# Reshaping an antibody against a Pseudomonas DUF2141 protein

A tyrosine stands on one strand of this DUF2141 domain-containing protein from Pseudomonas sp. TTU2014-080ASC, offering a broad ring among mostly uncharged neighbours. Around it lie loops that carry a proline, a glutamate and a pair of arginines. Our binder is an antibody Fv aimed at that mixed surface.

Target sequence: MGRQSYAGDVLVTVEGIQATATLYGALVNSTSGDWAQPALQVSRNEGETLHFADVPAGEYAIQVFQDLNGNAELDQSRRGVPLEPVGFSGNPSLFNGKPSADKARFEHGSADTQVSIRLRQPKKRN

Starting Fv: VH: EVQLVESGGGLVQPGGSLRLSCAASGFTFSRYHMTWVRQAPGKGLEWIGYIYANGSKAYYASWAKSRSTISRDTSKNTVYLQMGSLRAEDMAVYYCARLGKFFVTLFRAWGQGTTVTVSS VL: AIRMTQSPSSFSASTGDRVTITCQASESTSNQLSWYQQKPGKAPKLLIYYADVLESGVPSRFSGSGSGTDFTLTISSLQPEDFATYYCAQYDSPTGELAVFGGGTKVEIK

Backbone model:
Amino acid sequence: MGRQSYAGDVLVTVEGIQATATLYGALVNSTSGDWAQPALQVSRNEGETLHFADVPAGEYAIQVFQDLNGNAELDQSRRGVPLEPVGFSGNPSLFNGKPSADKARFEHGSADTQVSIRLRQPKKRN
Amino acid sequence: EVQLVESGGGLVQPGGSLRLSCAASGFTFSRYHMTWVRQAPGKGLEWIGYIYANGSKAYYASWAKSRSTISRDTSKNTVYLQMGSLRAEDMAVYYCARLGKFFVTLFRAWGQGTTVTVSS
Amino acid sequence: AIRMTQSPSSFSASTGDRVTITCQASESTSNQLSWYQQKPGKAPKLLIYYADVLESGVPSRFSGSGSGTDFTLTISSLQPEDFATYYCAQYDSPTGELAVFGGGTKVEIK
């Protein structure tokens, strides 16, 4: 008997895109509580969606960014403020900066999960 | 320009220890995880471990865990590798590298390496 | 923990050749596979990440492909500066090993 994956996919729809650029997403285990861990999966797309295949049931968090300068890094100011569009699963408030992974957690069962993430644009500098 | 400069290599005796430094410049050191990789003469690359940007945690390859410590000092923009109980197989060039910010598994900036020779 | 088997271990080639290097993981663990180039006496340099994404500043003659357990680095037309040793590396999420390197492939001038 082959090892059948009884894990569904996680499909992310990203809203609030204002410029053409590569989307990157990182899927992490939300129970460890931080983004600093290596991502369980990463996803990249030139469009408005991200796809994470065969994700086991559990609690997760996703961060996304739009890579405006093509360096595949989330650029930040000296104070840690994102200089590129960012978003997090669950669309938590960003008023106090980057949320912890547990604030972005969502549940994923054995079926496919749809996640909608809204990008926050960096502020204009005028 | 991003620069990483390893130092502290040299001749050590079997059973001895090493303490290597990696001085960083050209970027905000406190915001990046750092890693150590080594390469024995004529051999491939071997990952040793990494340390979180804030220094709160370090992770190691299973072979290195019992005798290695990675630490960092933000005031000196420096990452350290300490390794004890050295053997001939520890003779290598030791590199530090800066990990990616979003993709923490990418080794994007590397130092020139420092050579450790193990002999009695 | 996964093992990365890289082949061939070495080979000779001429400028202008199409070169293919393969890397096979003992099991599929993540989609985070990278390729590095190393010249004698120098540190490695990142070429490809996420299996098929070209690092900024790397010539377009380099490309990556593959998924799961089988990955390929291709140099479409070998240049004099491409004679080097190439390594794949994969993140092994079950063990937390940040990079499991392949044994390397040395590309030598014929």

Every structure and binding effect here is computed, and none is measured. Numbering runs sequentially along each chain, with antibody residues marked VH or VL.

At the start, VH F102 and F103 in CDR-H3 both lie against that tyrosine, target Y24. VH R108 pairs with target E73, while CDR-L2 covers target V42 and R44. Each design is compared with the template, meaning the best design so far.

## VH F103→I

I'd call VH F103→I neutral for predicted binding. The phenylalanine rests against target Y24, V42 and A72, and isoleucine keeps Y24 and V42 while letting go of A72. A branched hydrophobic side chain appears able to stand in for the ring. The template stays as it is.

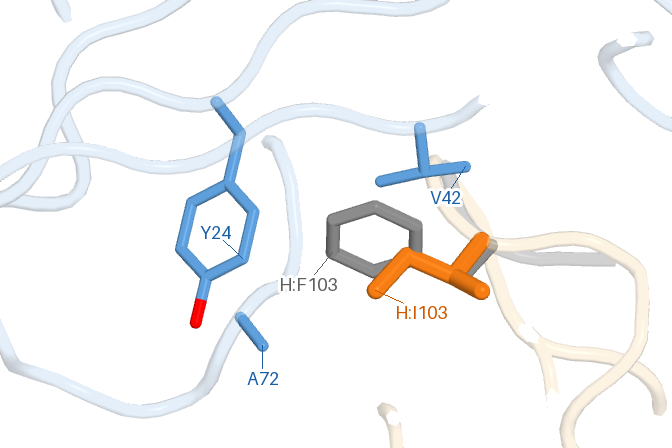
VH F103→I beside target Y24, V42 and A72, with the old side chain gray, the new one orange and target residues blue. Here and below, any dashes link polar atoms that lie close in one sampled model; the text goes by what most predictions agree on, which may be fewer bonds.

## VH F102→Q + VL Y49→F + VL D52→E

It seems that this variant binds about as strongly as the template in the model. The VL replacements are conservative: framework F49 still meets target A72, and E52 in CDR-L2 preserves the salt bridge to target R44.

The CDR-H3 change is more drastic. VH F102 nestles among target Y24, G25, A26, Q63 and F65, and its backbone hydrogen-bonds to E73. Glutamine gives all that up and only grazes target W35, P38, A39 and K98. New contacts may compensate, including VH F103 against target A26 and a hydrogen bond from VL S93 to the target L40 backbone. The individual effects can't be separated, and none of these replacements is kept.

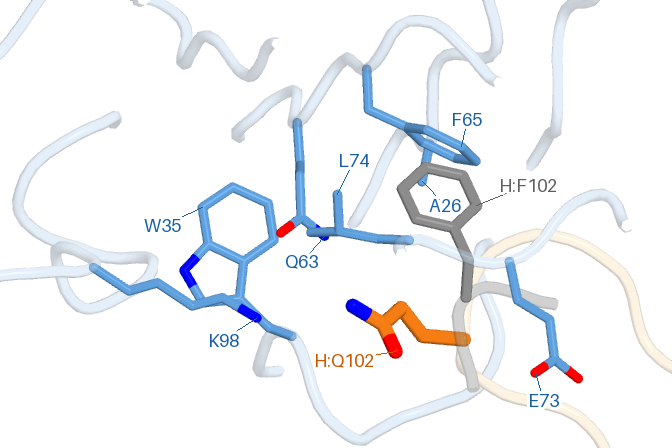
VH F102→Q with target A26, W35, Q63, F65, E73, L74 and K98.

## VH R108→N

The VH R108→N variant is predicted to keep its affinity. This CDR-H3 arginine forms a salt bridge with target E73 and hydrogen-bonds to the backbone of N71 and A72. The shorter, neutral asparagine makes do with a hydrogen bond to E73.

The pose also shifts: VH Y52 picks up target Q37, and VH F103 trades target Y24 for P38. Parity may therefore reflect the whole rearrangement. The template keeps its arginine.

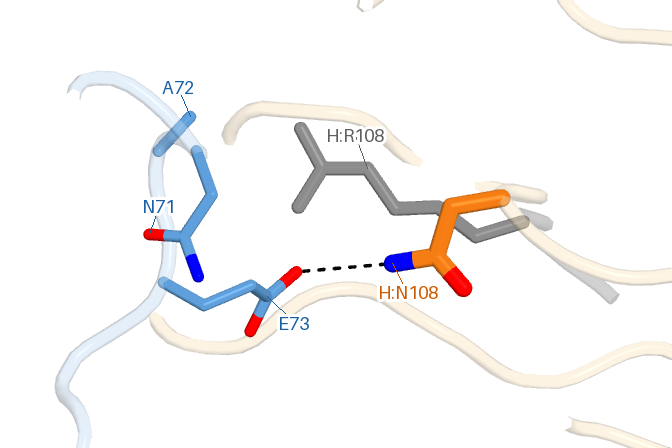
VH R108→N with target N71, A72 and E73.

## VH R31→N + VH K101→S + VL S93→G

Predicted affinity after these replacements: improved. In CDR-H1, VH R31 lies along target R78 and hydrogen-bonds to its backbone. Asparagine bonds to the S77 backbone instead, and VH T28 now meets R78.

In CDR-H3, VH K101 reaches target Q76. Serine loses that link but keeps the backbone hydrogen bond to target E73, adding bonds to E73 and the L74 backbone. In CDR-L3, VL S93 has no lasting contact, and glycine only brushes target A39 and L40.

A short hydroxyl side chain plausibly fits close to this target loop, and shedding positive charge near R78 and R79 may help too. The credit belongs to the set, which becomes the new template.

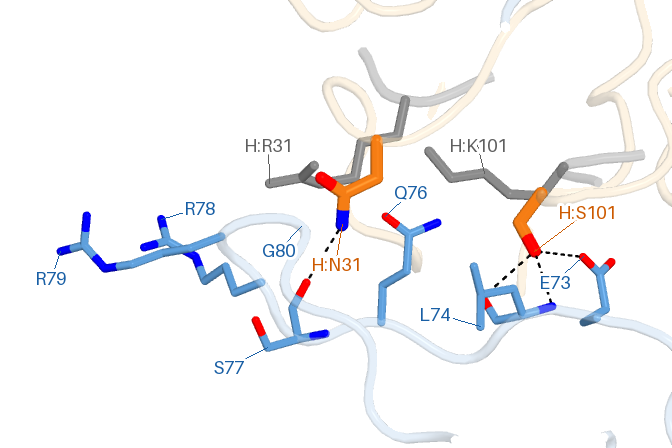
VH R31→N + VH K101→S with target E73, L74 and the stretch from Q76 to G80.

## VH Y32→E + VH F103→Y + VL Y50→K

Here the predicted result is a large loss relative to the template. Beforehand, VH Y32 in CDR-H1 skims target E73, VH F103 sits against Y24 and V42, and VL Y50 in CDR-L2 leans on R44. The variant yields no reliable pose, so its contacts can't be read.

In the old geometry, glutamate would be near target E73, lysine near target R44, and a new hydroxyl on a hydrophobic patch. Any of these could be costly, and all are dropped.

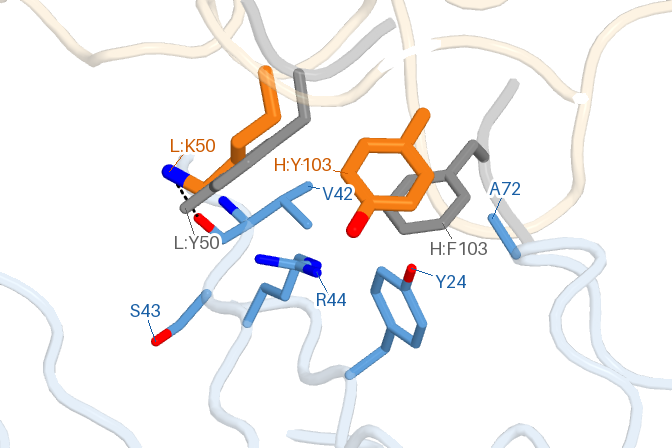
VH F103→Y + VL Y50→K with target Y24, V42, S43, R44 and A72.

## VL Y50→R

I'd call VL Y50→R a loser for predicted binding. Arginine still lies against target R44, as the tyrosine does, and also reaches Y24, but it brings positive charge close to R44. Repulsion is the likely cost, which would also fit the previous design's lysine. The neutral tyrosine stays.

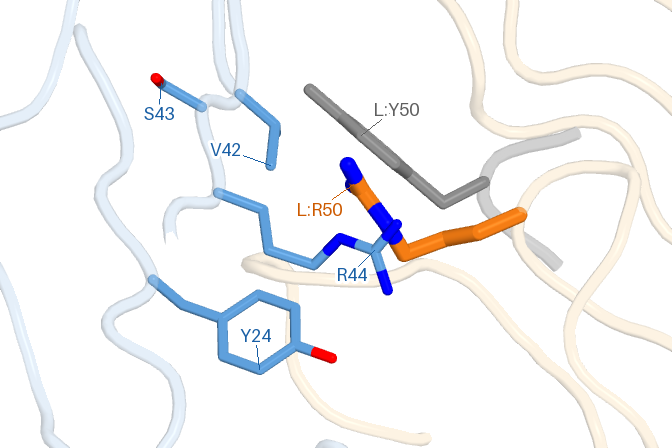
VL Y50→R with target Y24, V42, S43 and R44.

## VL G96→R

The VL G96→R variant seems to match the template in computed binding strength. This CDR-L3 glycine hardly reaches target P38, and arginine makes only glancing contact with S32 and Q37. Elsewhere, VH Y52 gains a hydrogen bond to target Q37, while VL Y50 slips off R44. The position looks peripheral, with room for bulk but little use for it. Glycine remains.

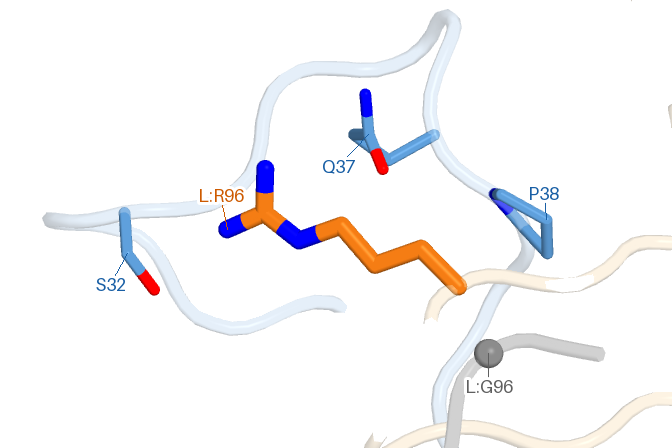
VL G96→R with target S32, Q37 and P38.

## VH R108→Q

The VH R108→Q variant loses predicted affinity. Glutamine preserves the hydrogen bonds to the target N71 and A72 backbone, but gives up both the salt bridge and the packing with E73. Gains elsewhere, VH F103 against target F65 and a salt bridge from VL D52 to target R44, don't make up the difference.

The earlier asparagine also lacks a charge, yet holds on to E73 and breaks even. That suggests engaging E73 is what matters, although the template and pose differ between those designs. Arginine is retained.

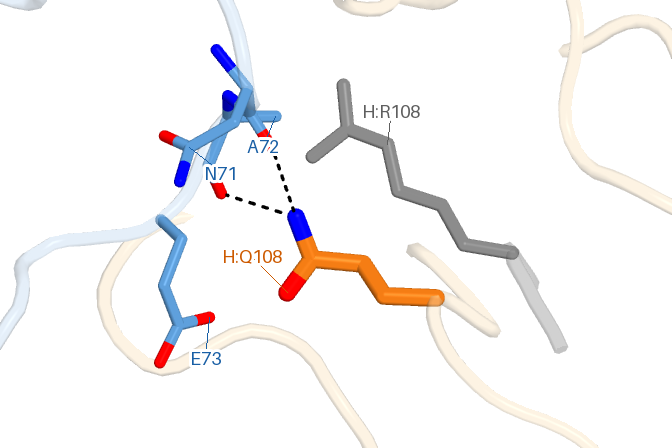
VH R108→Q with target N71, A72 and E73.

## VH H33→M

Modelled affinity after VH H33→M: reduced. In this template the CDR-H1 histidine is only just within reach of target A36, whereas methionine settles against it. The contacts don't explain the loss, a reminder that closer packing need not be better packing. Histidine stays.

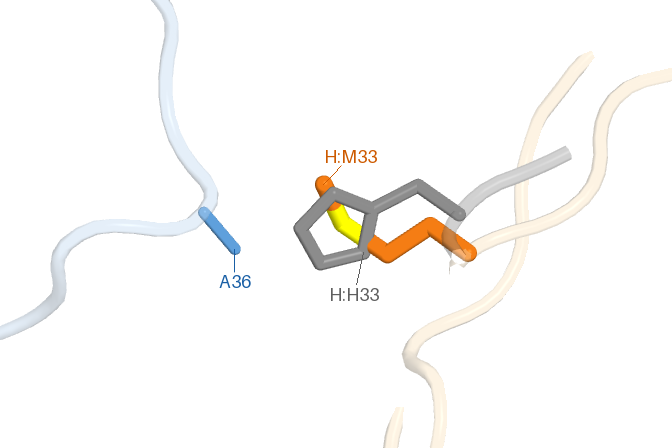
VH H33→M with target A36.

## VH Y59→F

For VH Y59→F, the binding prediction is parity with the template. The CDR-H2 tyrosine rests on target Q37 and P38, and without its hydroxyl the ring makes no consistent contact. This edge of the interface apparently contributes little. The template is unchanged.

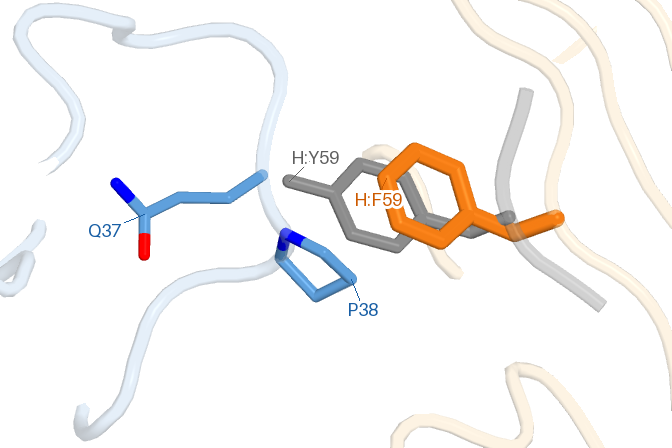
VH Y59→F with target Q37 and P38.

## VH F103→I on the current template

This time I'd call VH F103→I a winner for predicted binding. Phenylalanine touches target Y24 and V42, while isoleucine touches only Y24, so the contacts alone don't account for the gain.

The same replacement is neutral in the starting Fv. With serine now at nearby VH 101, the loop may accommodate a more compact side chain better. Isoleucine joins the template, showing that a neutral replacement can be worth revisiting once its surroundings change.

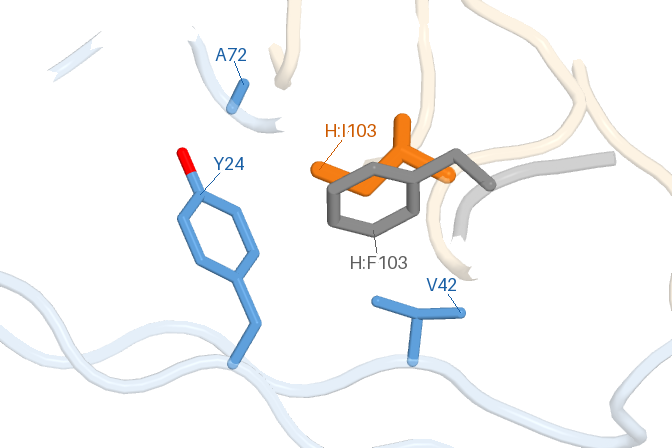
VH F103→I with target Y24, V42 and A72.

## VL Q32→Y

It seems from the model that the VL Q32→Y variant binds less strongly than the template. Both side chains meet target V42 from CDR-L1, so the contacts offer no clear cause. The rigid ring may simply fit less well than a slim, flexible amide. Glutamine is kept.

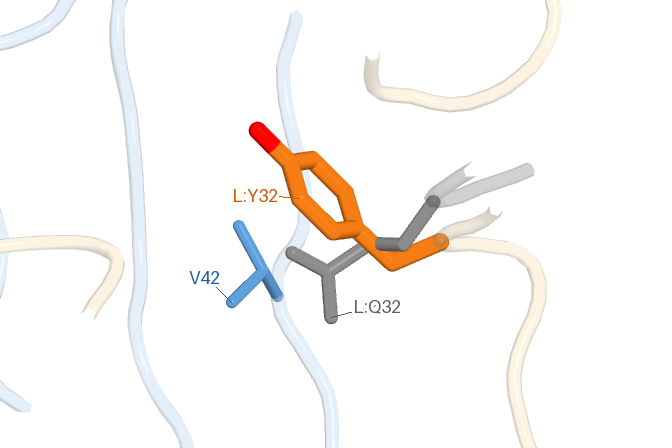
VL Q32→Y with target V42.

## VH N31→L

The VH N31→L variant is expected to keep its affinity. Leucine exchanges the hydrogen bond to the target S77 backbone for contact with G80. Meanwhile VL N31 gains a hydrogen bond to the target V42 backbone, and VH K57 loses a salt bridge to target D34. The position appears to accept either polar or hydrophobic neutral side chains. Asparagine remains.

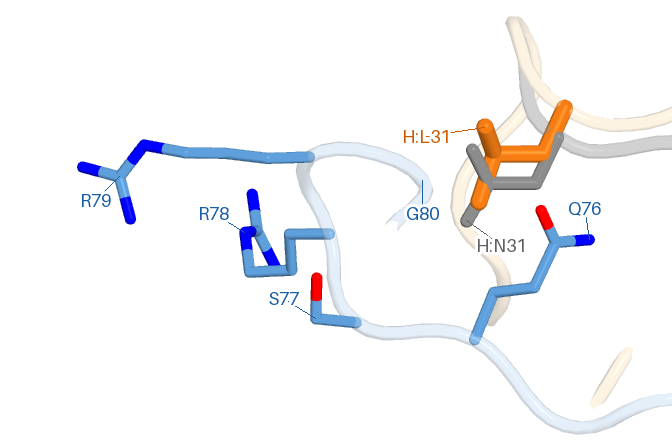
VH N31→L with target Q76, S77, R78, R79 and G80.

## VL Y91→A

Computed affinity after VL Y91→A: improved. The CDR-L3 tyrosine presses against target A39 and hydrogen-bonds to its backbone, whereas alanine merely brushes P38. Elsewhere, VL Y50 gains contact with target S43.

Removing the ring may let VL settle more closely along the target strand that holds V42, S43 and R44. Alanine goes into the template.

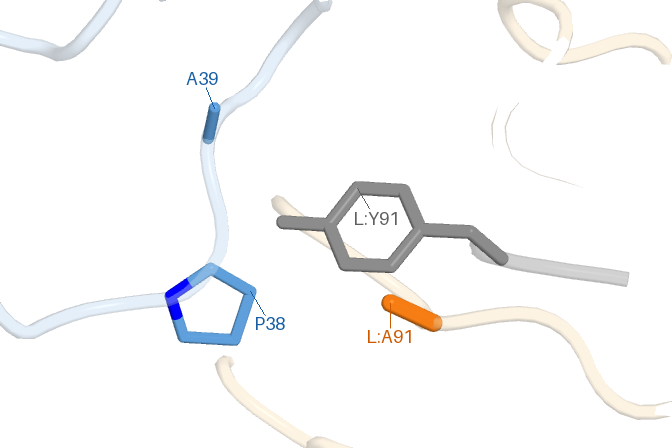
VL Y91→A with target P38 and A39.

## VH F102→L

For VH F102→L, the prediction is a loss of binding relative to the template. Phenylalanine fills a pocket lined by target Y24, G25, A26, Q63, V64, F65 and L74. Leucine leaves it and lies against A36. VH I103 moves onto target A26 and Q63, and VH R98 gains a salt bridge to target E73, but VH S101 loses its backbone hydrogen bond to E73.

The ring probably helps seat CDR-H3. Glutamine also vacates this pocket without a net loss, though on the starting template and with other replacements alongside, so the need for phenylalanine may depend on context. It stays.

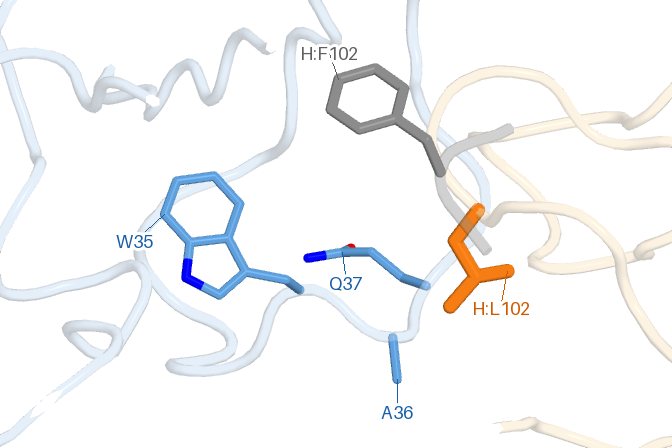
VH F102→L with target W35, A36 and Q37, the old binder laid onto the new pose.

## The best design

The best design carries VH R31→N + VH K101→S + VH F103→I + VL Y91→A + VL S93→G. Its predicted binding is far better than the starting Fv's, and its interface is modelled with confidence.

Final Fv: VH: EVQLVESGGGLVQPGGSLRLSCAASGFTFSNYHMTWVRQAPGKGLEWIGYIYANGSKAYYASWAKSRSTISRDTSKNTVYLQMGSLRAEDMAVYYCARLGSFIVTLFRAWGQGTTVTVSS VL: AIRMTQSPSSFSASTGDRVTITCQASESTSNQLSWYQQKPGKAPKLLIYYADVLESGVPSRFSGSGSGTDFTLTISSLQPEDFATYYCAQADGPTGELAVFGGGTKVEIK

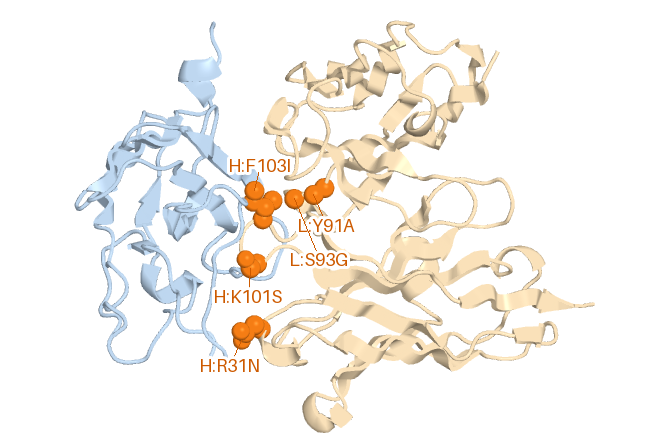
The final complex, with the target pale blue, the binder pale orange and side chains that differ from the start as orange spheres.

## What this target wants

The predictions favor a hydrophobic CDR-H3 tip at target Y24, with phenylalanine at VH 102 in the pocket and a compact isoleucine at VH 103 against Y24 and V42. Beside it, they favor polar partners for target E73: arginine at VH 108, and serine at VH 101, whose support comes from a combined design.

Along target V42 to R44, they favor a neutral aromatic at VL 50 and glutamine at VL 32, with a small side chain at VL 91. VH 31, VH 59 and VL 96 tolerate the alternatives tried.

The changes to avoid, going by these models, are positive charge at VL 50, a VH 108 side chain that abandons target E73, leucine at VH 102, methionine at VH 33 and tyrosine at VL 32. Extra contact is no guarantee of predicted affinity here, and at VL 91 and VH 103 the smaller side chain ends up ahead.